Minibinder variants against a Mycobacteriaceae SRPBCC family protein

The surface that the binder covered on this SRPBCC family protein from Mycobacteriaceae was mostly helical, with a stretch rich in arginines beside a patch of nonpolar side chains. The binder was a 65-residue minibinder with three helices. All structures and binding outcomes described here came from computation, not experiment.

Target sequence: MANYIAKTLVVVAGLLGLRQYYRNWGTTKGECEQPLPGDDLVRAPASQTTEGVWVNAPSDVVWAELLRTLRDRAHVGRRLGVVVQMADISEGNHIVLQSTPTGLHAGSTWSVSVIPHGIDRCRILLRGRIGLRHPGQVVGVELSGPLRAIATRAMLRGVRRRVERISSTQRTRQ

Starting binder sequence: PKGNVSLPELLRRALARVIYDFLDPDDDDASYYAATADLSDEERERFDELEDYFSSLIFAFAHAV

Co-folded model of the target and the binder:
Amino acid sequence: MANYIAKTLVVVAGLLGLRQYYRNWGTTKGECEQPLPGDDLVRAPASQTTEGVWVNAPSDVVWAELLRTLRDRAHVGRRLGVVVQMADISEGNHIVLQSTPTGLHAGSTWSVSVIPHGIDRCRILLRGRIGLRHPGQVVGVELSGPLRAIATRAMLRGVRRRVERISSTQRTRQ
Amino acid sequence: PKGNVSLPELLRRALARVIYDFLDPDDDDASYYAATADLSDEERERFDELEDYFSSLIFAFAHAV
Repeated sequence: MANYIAKTLVVVAGLLGLRQYYRNWGTTKGECEQPLPGDDLVRAPASQTTEGVWVNAPSDVVWAELLRTLRDRAHVGRRLGVVVQMADISEGNHIVLQSTPTGLHAGSTWSVSVIPHGIDRCRILLRGRIGLRHPGQVVGVELSGPLRAIATRAMLRGVRRRVERISSTQRTRQ
Repeated sequence: PKGNVSLPELLRRALARVIYDFLDPDDDDASYYAATADLSDEERERFDELEDYFSSLIFAFAHAV
């Protein structure tokens, strides 16, 4: 009898620990608490994540590659029924994407910011906020969290790798 | 060079790489370079495309469910 309760507590603790591991990977407490563009589009999010990567490249190169990547990702999403709209853009600084509410979700936003740190380095911050249409959706949001984290980290690291390869090639050519 | 890696092996490596990135707390791309060390330039471009495609599918699936 107690064995089932203990096993359940261990599983719950493990899931909560995993949840903390993946939600805000690569960022500081300050970055997780700072306001970012688009935060007000989801007032009481059931899920908020803030993830980040450092990129050793000029912000304009990073911005161009980021836009291309997001456009490609939006095309794939449309084929699976995920419609994403551009809710806001500040060229070279940030973009806010918003999914149209469906029967499954009230809506979600993805805010991607490029913050210059000198001439040849910048920070990319990605914040996801997901609202609920009703409380039962929380299970889906929590179960899909690790999948979202896998996808966003792969995207962020891919953008960095491609941009840094481009910048290295351009410097060598000159 | 020897860039004769089969498509099923490229698929396996790309999917494993996407998942491994999630589990790796350090951000040094070591696993990427290990997975692509024996690839030709053409195979590496294919690998990068597969990686991006898998991550895009995972993202879309996570939001469709």

At the start, the binder's Asp21, Asp27, Asp29, Asp48, Glu51 and Asp52 formed salt bridges along the target's arginine stretch, made up of Arg157, Arg160, Arg161, Arg162 and Arg165. The end of binder helix 3 lay across target Leu80, Trp110, Leu147 and Ala151. Each design was made from, and compared with, the best one so far, called the working design.

D26W with D27E had no clear effect on predicted binding. In this binder loop, Trp26 kept the backbone hydrogen bond that Asp26 had made to target Arg157. Glu27 kept a salt bridge to target Arg160 but let go of Arg157, which paired with binder Asp24 instead, perhaps making up the loss. Neither mutation was kept.

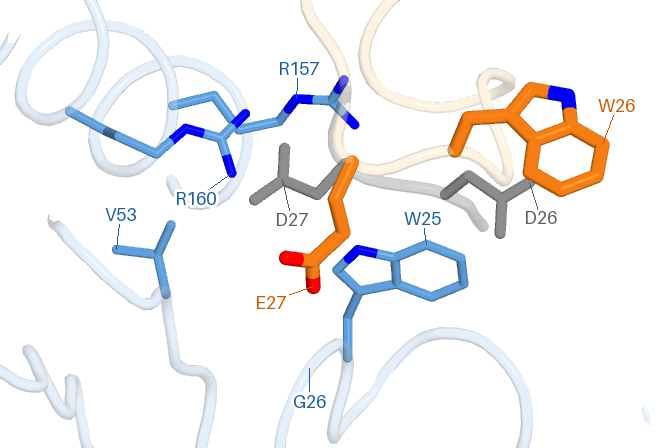
D26W and D27E near target Trp25, Arg157 and Arg160, with old side chains gray, new ones orange and target residues blue. Dashes in these pictures mark polar contacts in a single prediction; only those that persist from model to model count as bonds in the text.

Modelled binding after D29N and A64Q remained comparable. Without its charge, binder loop residue 29 lost its salt bridges to target Arg160 and Arg161, while Gln64 in helix 3 gained a hydrogen bond to the backbone of target Leu80. The changes may have offset each other, and the starting sequence stayed as the working design.

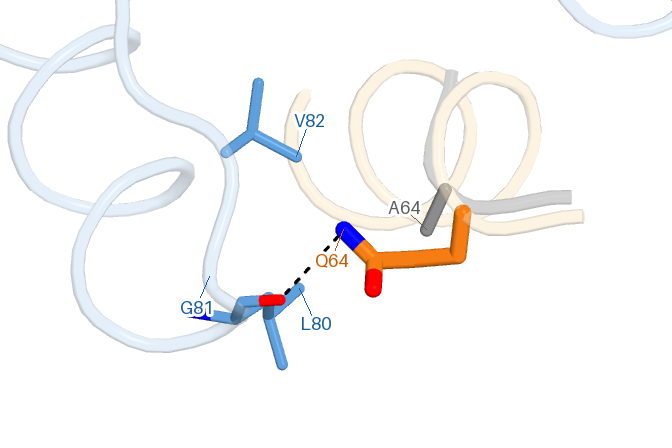
A64Q beside target Leu80, Gly81 and Val82.

V65I appeared to leave predicted binding about the same. The binder's last residue went from grazing target Leu104 and His105 to making a backbone hydrogen bond with His105, while binder Ser55 lost its backbone hydrogen bond to target Arg73. This conservative mutation was not carried forward.

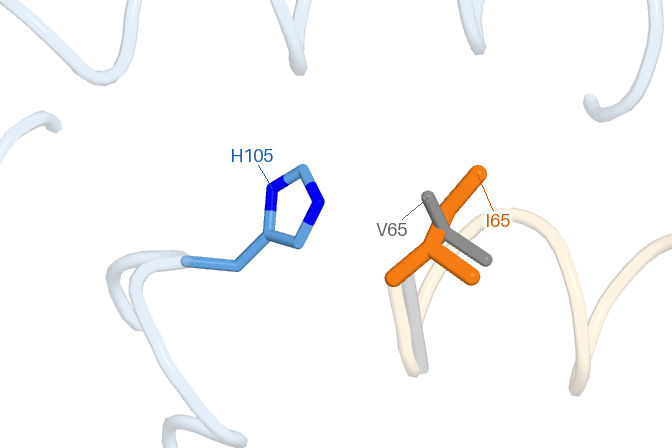
V65I beside target His105.

The predicted change in binding for R17Q with D52N was a large increase. Arg17 in binder helix 1 had held a positive charge near target Arg161, and neutral glutamine removed that repulsion. Binder Asp21 gained a salt bridge to Arg161, and binder Asp29 gained one to target Arg157. In helix 3, Asn52 gave up the aspartate's salt bridge to target Arg162. Relief of repulsion was a plausible cause of the gain, though neither mutation was tried alone. Both entered the working design.

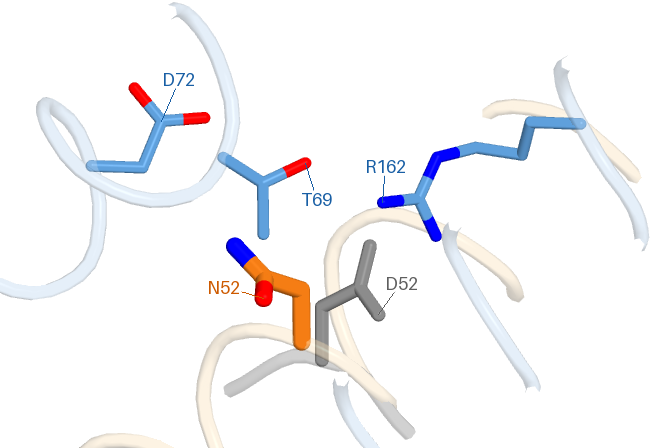
D52N with target Thr69, Asp72 and Arg162.

Y53Q with A62D weakened predicted binding. In binder helix 3, Tyr53 had rested on target Val76, whereas Gln53 found no steady partner. Asp62 exchanged alanine's packing on target Leu147 for a hydrogen bond to Ser144 and a salt bridge to Arg148. The new polar contacts apparently did not repay the lost nonpolar ones, and the pair was dropped.

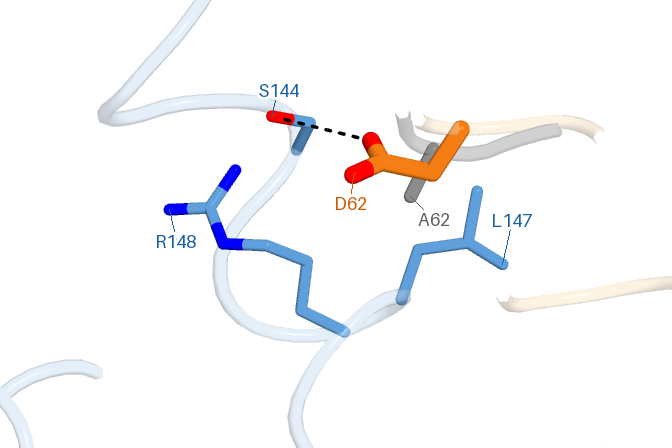
A62D with target Ser144, Leu147 and Arg148.

Computed binding after Y32Q deteriorated. Tyr32 in binder helix 2 had lain against target Arg161 and hydrogen bonded to Arg165. Glutamine still touched Arg161 but lost that bond, and binder Asp29 lost its salt bridge to target Arg157. The reach and flat ring of tyrosine probably suited these arginines better, and Tyr32 stayed.

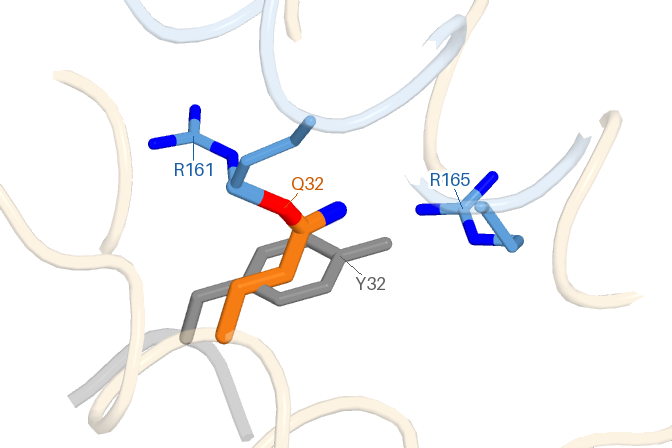
Y32Q with target Arg161 and Arg165.

R44E appeared to have little effect on predicted binding. Arg44 in binder helix 3 had sat against the like-charged target Arg165, and glutamate turned that encounter into a salt bridge. The contacts did not explain why the better charge match brought no clear gain. The working design kept Arg44.

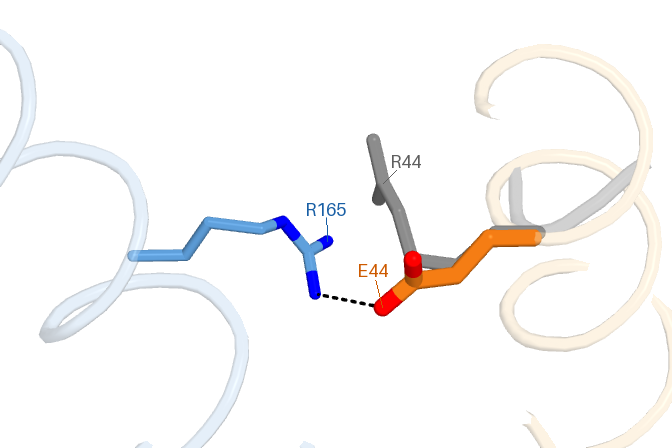
R44E beside target Arg165.

For V18R with D29N, the computed result was a large decrease in binding. Arg18 in binder helix 1 still touched target Ala154, as valine had, but brought a positive charge close to Arg161. Asn29 retained packing and made a hydrogen bond at target Arg161, but lost the salt bridges to Arg157, Arg160 and Arg161. Both mutations made the binder less negative opposite a positive surface. The earlier tolerance of D29N cast suspicion on Arg18, although the background differed. Neither was kept.

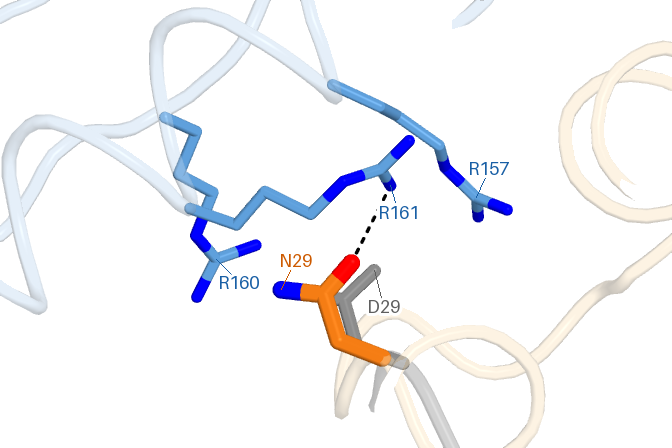
D29N with target Arg157, Arg160 and Arg161.

F61M made no real difference to predicted binding. Phe61 in binder helix 3 had packed against target Leu147, while methionine only brushed Leu80, and binder Ala62 also lost touch with Leu147. The ring at position 61 therefore seemed dispensable, but the working design was left unchanged.

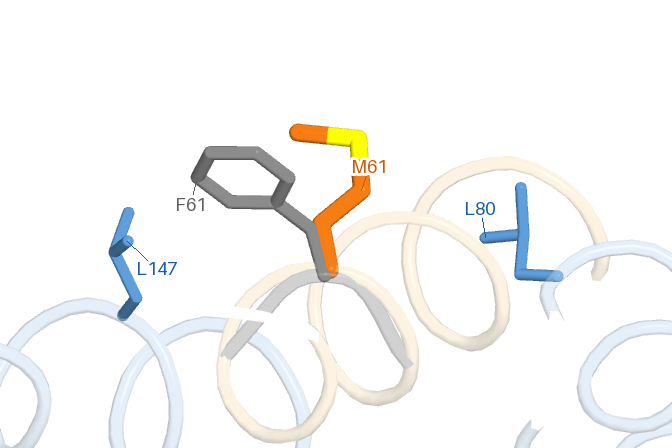
F61M with target Leu80 and Leu147.

Expected binding after V65A remained comparable. Valine and alanine at the binder's tip both made only glancing contact with target Leu104, so the shorter side chain probably had little to lose. The mutation was not adopted.

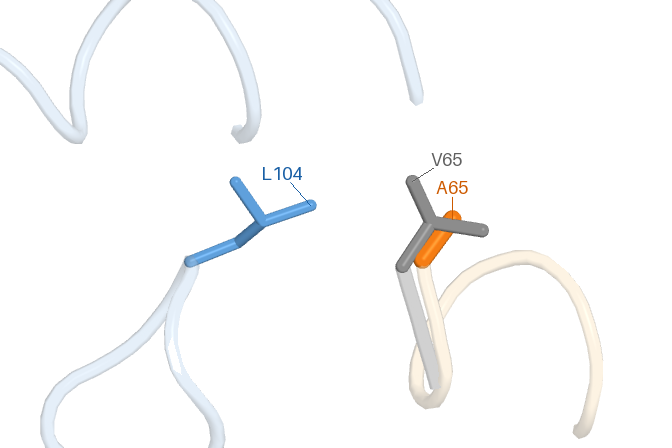
V65A beside target Leu104.

D24Y with V65L appeared to improve binding in the model. Tyr24 in the binder loop kept the backbone hydrogen bond to target Arg157 but gave up the salt bridge, and neighbouring Pro25 settled against target Trp25. Leu65 lay lightly by target Ser144 and Leu147, where valine had been near Leu104. The new loop packing may have outweighed the lost polar contacts, which included binder Asp27's salt bridge to target Arg160, but neither mutation was isolated. Both joined the working design.

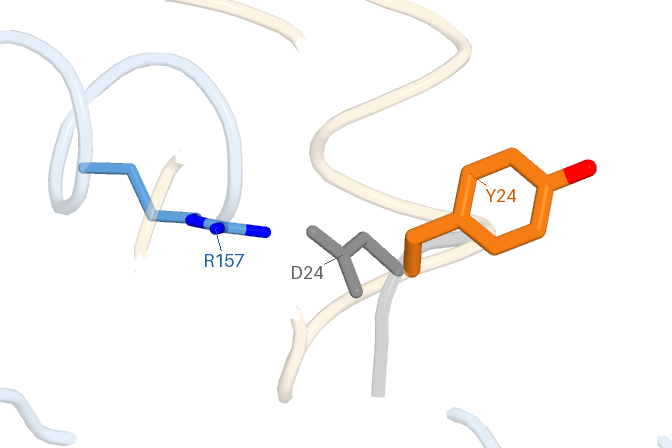
D24Y beside target Arg157.

The predicted effect of F22M was a large loss of binding. Phe22 in binder helix 1 had nestled among target Tyr22, Ala149 and Ile150. Methionine reached the same residues, so a flexible chain probably filled the site less well than a broad, rigid ring. Binder Ile19 also lost its packing on target Ile150. Phe22 was retained.

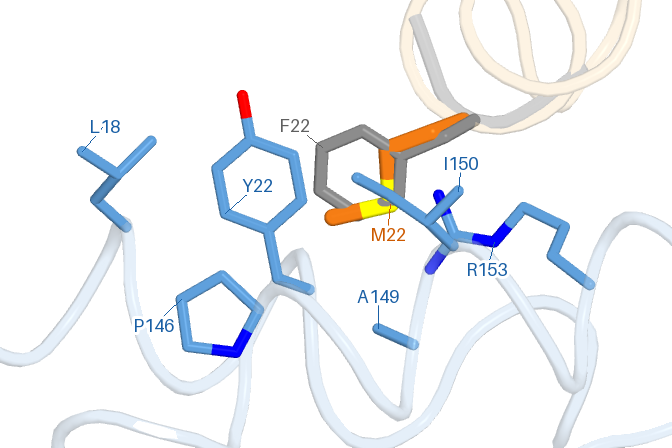
F22M with target Tyr22, Ala149, Ile150 and Arg153.

D48T with F59V weakened modelled binding. Both lay in binder helix 3, where Thr48 touched target Arg162 as aspartate had. Phe59 had packed against target Trp110, Ala151 and Thr152, but the smaller valine hardly reached Ala151. An underfilled nonpolar site was the likelier cause, though the loss of charge at position 48 could have contributed. The pair was set aside.

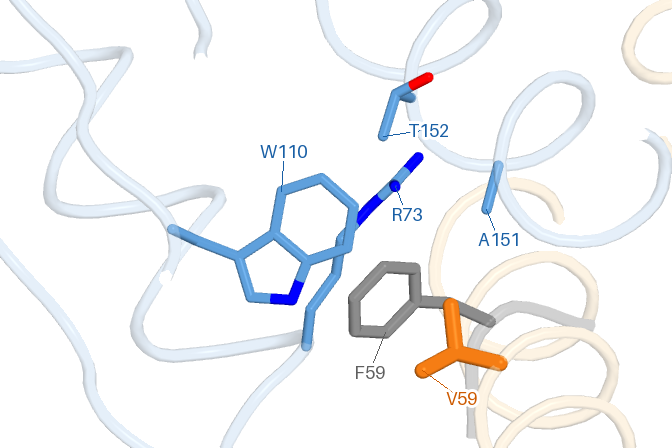
F59V with target Arg73, Trp110, Ala151 and Thr152.

Predicted binding after E51H improved. Glu51 in binder helix 3 had formed a salt bridge with target Arg161. Histidine held the same arginine by a hydrogen bond and also packed on target Ala154. A ring offering both polar and nonpolar contact seemed to suit this spot better than charge alone, even though binder Asp27 lost its salt bridge to target Arg157. His51 became part of the working design.

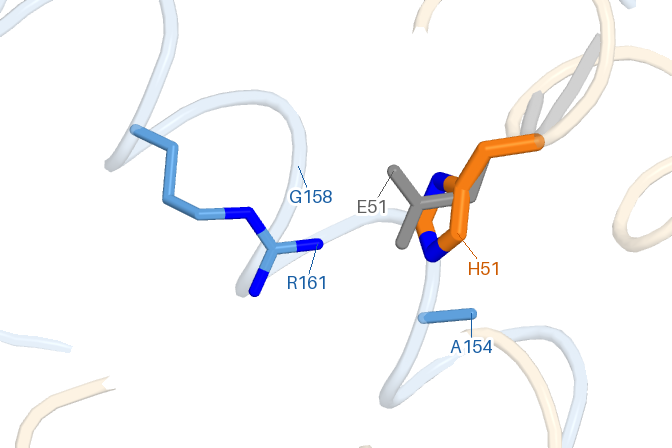
E51H with target Ala154, Gly158 and Arg161.

Y32Q, tried again on the updated working design, appeared to impair computed binding. Binder Gln32 stayed against target Arg161 and hydrogen bonded to Glu164 in place of Arg165. Binder Asp29 lost its salt bridges to target Arg157 and Arg161 and came near the like-charged Glu164. Since Asp29 was disturbed both times, Tyr32 may have helped position it, and the tyrosine was kept.

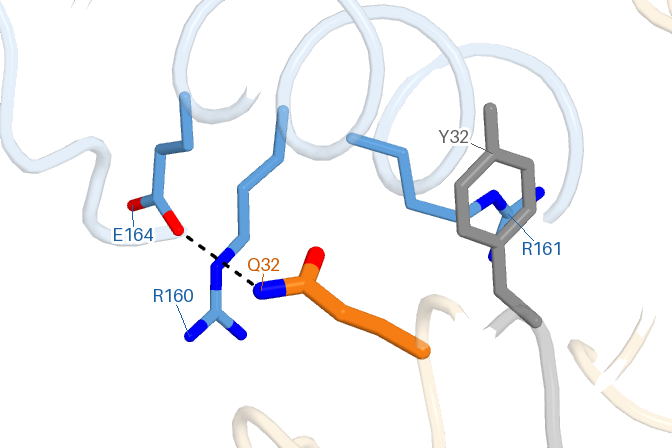
Y32Q with target Arg160, Arg161 and Glu164, the old binder laid onto the new pose.

For Y32D with F59Q, the modelled change in binding was a large decrease. Binder Asp32 formed salt bridges to target Arg157 and Arg161, but the hydrogen bond to Arg165 disappeared and binder Asp29 lost its hold on Arg161. Gln59 hydrogen bonded to target Arg73 and still touched Ala151, but left Trp110 and Thr152. Polar contacts again seemed a poor trade for aromatic packing, and neither mutation was kept.

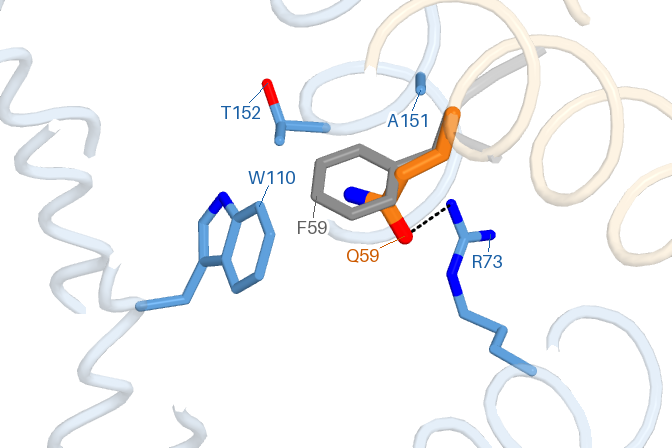
F59Q with target Arg73, Trp110, Ala151 and Thr152.

D21A with D29Y greatly weakened predicted binding. Asp21 in binder helix 1 had packed on target Ala154 and paired with Arg157 and Arg161, whereas alanine kept only the backbone hydrogen bond to Arg157. Tyr29 lay on target Arg161 and hydrogen bonded to Glu164 but could form no salt bridges. A new bridge from binder Asp28 to target Arg160 apparently fell short of replacing them. Both aspartates stayed.

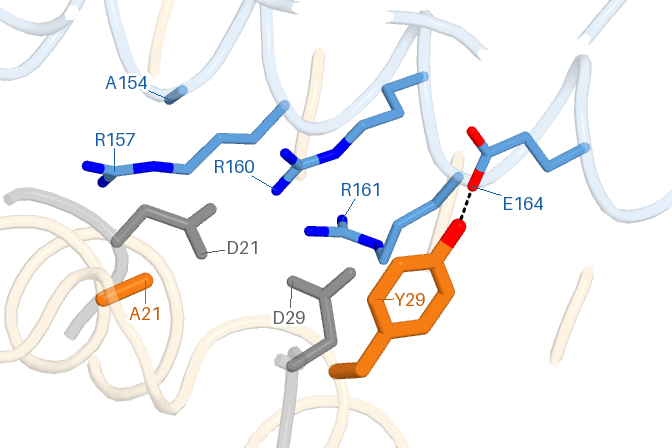
D21A and D29Y with target Ala154, Arg157, Arg160, Arg161 and Glu164.

Computed binding after D21E and D29W deteriorated sharply. Binder Glu21 kept the salt bridge to target Arg161 but lost the one to Arg157, along with the packing on Ala154. Trp29 lay against target Arg161 and Glu164 without any charge pairing. Keeping an acid at position 21 was thus not enough in this pair, although its extra length and the loss of Asp29 could not be judged separately. The pair was discarded.

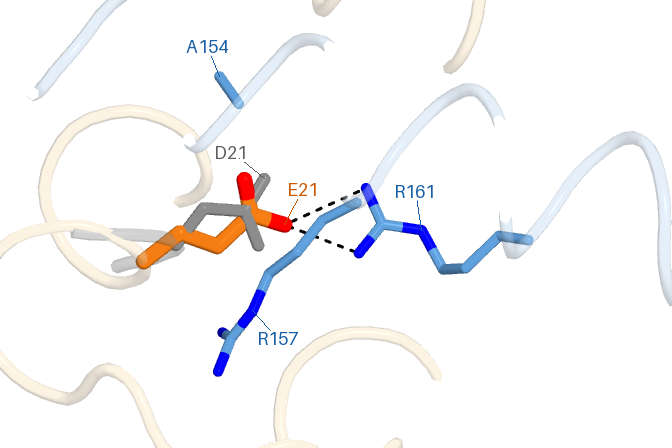
D21E with target Ala154, Arg157 and Arg161.

N52D with A60F appeared to have no net effect on predicted binding. In binder helix 3, Ala60 had touched only target Leu80, while Phe60 also spread over Arg73, Val76, Gly77, Val82 and Val84. Asp52 lost the asparagine's hydrogen bond and packing with target Arg73. A gain and a loss may have cancelled, and the working design stood.

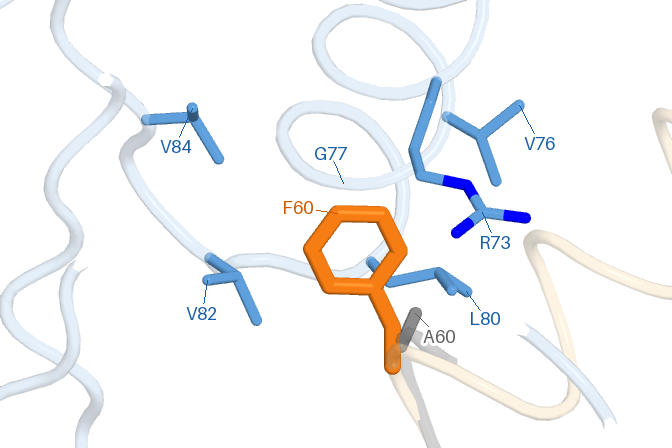
A60F with target Arg73, Val76, Gly77, Leu80, Val82 and Val84.

The best design overall carried R17Q, D24Y, E51H, D52N and V65L. It was predicted to bind far better than the start, and its interface was modelled with confidence.

Final binder sequence: PKGNVSLPELLRRALAQVIYDFLYPDDDDASYYAATADLSDEERERFDELHNYFSSLIFAFAHAL

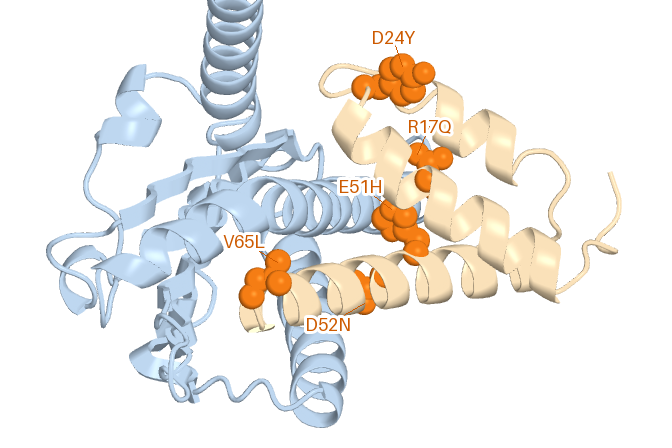
The final complex, with the target pale blue, the binder pale orange and side chains that differ from the start as orange spheres.

The predictions favored a binder with aromatic anchors and well-placed acids. Binder Phe22, against target Tyr22, Ala149 and Ile150, and binder Tyr32, against target Arg161 and Arg165, were each supported by single mutations. Paired mutations pointed to phenylalanine at binder position 59, beside target Trp110, and to aspartates at 21 and 29, facing the arginine stretch. At position 51, histidine, which both packed and hydrogen bonded, was preferred to glutamate. Neutral Gln17 with Asn52, and Tyr24 with Leu65, were favored as pairs.

The predictions argued against positive binder side chains near target Arg161, against smaller or more flexible replacements for the aromatic anchors, and against trading the nonpolar packing of helix 3 for polar contacts. Binder positions 44, 61 and 65 tolerated the single mutations tried. Even on this arginine-rich surface, an added salt bridge did not by itself ensure better predicted binding.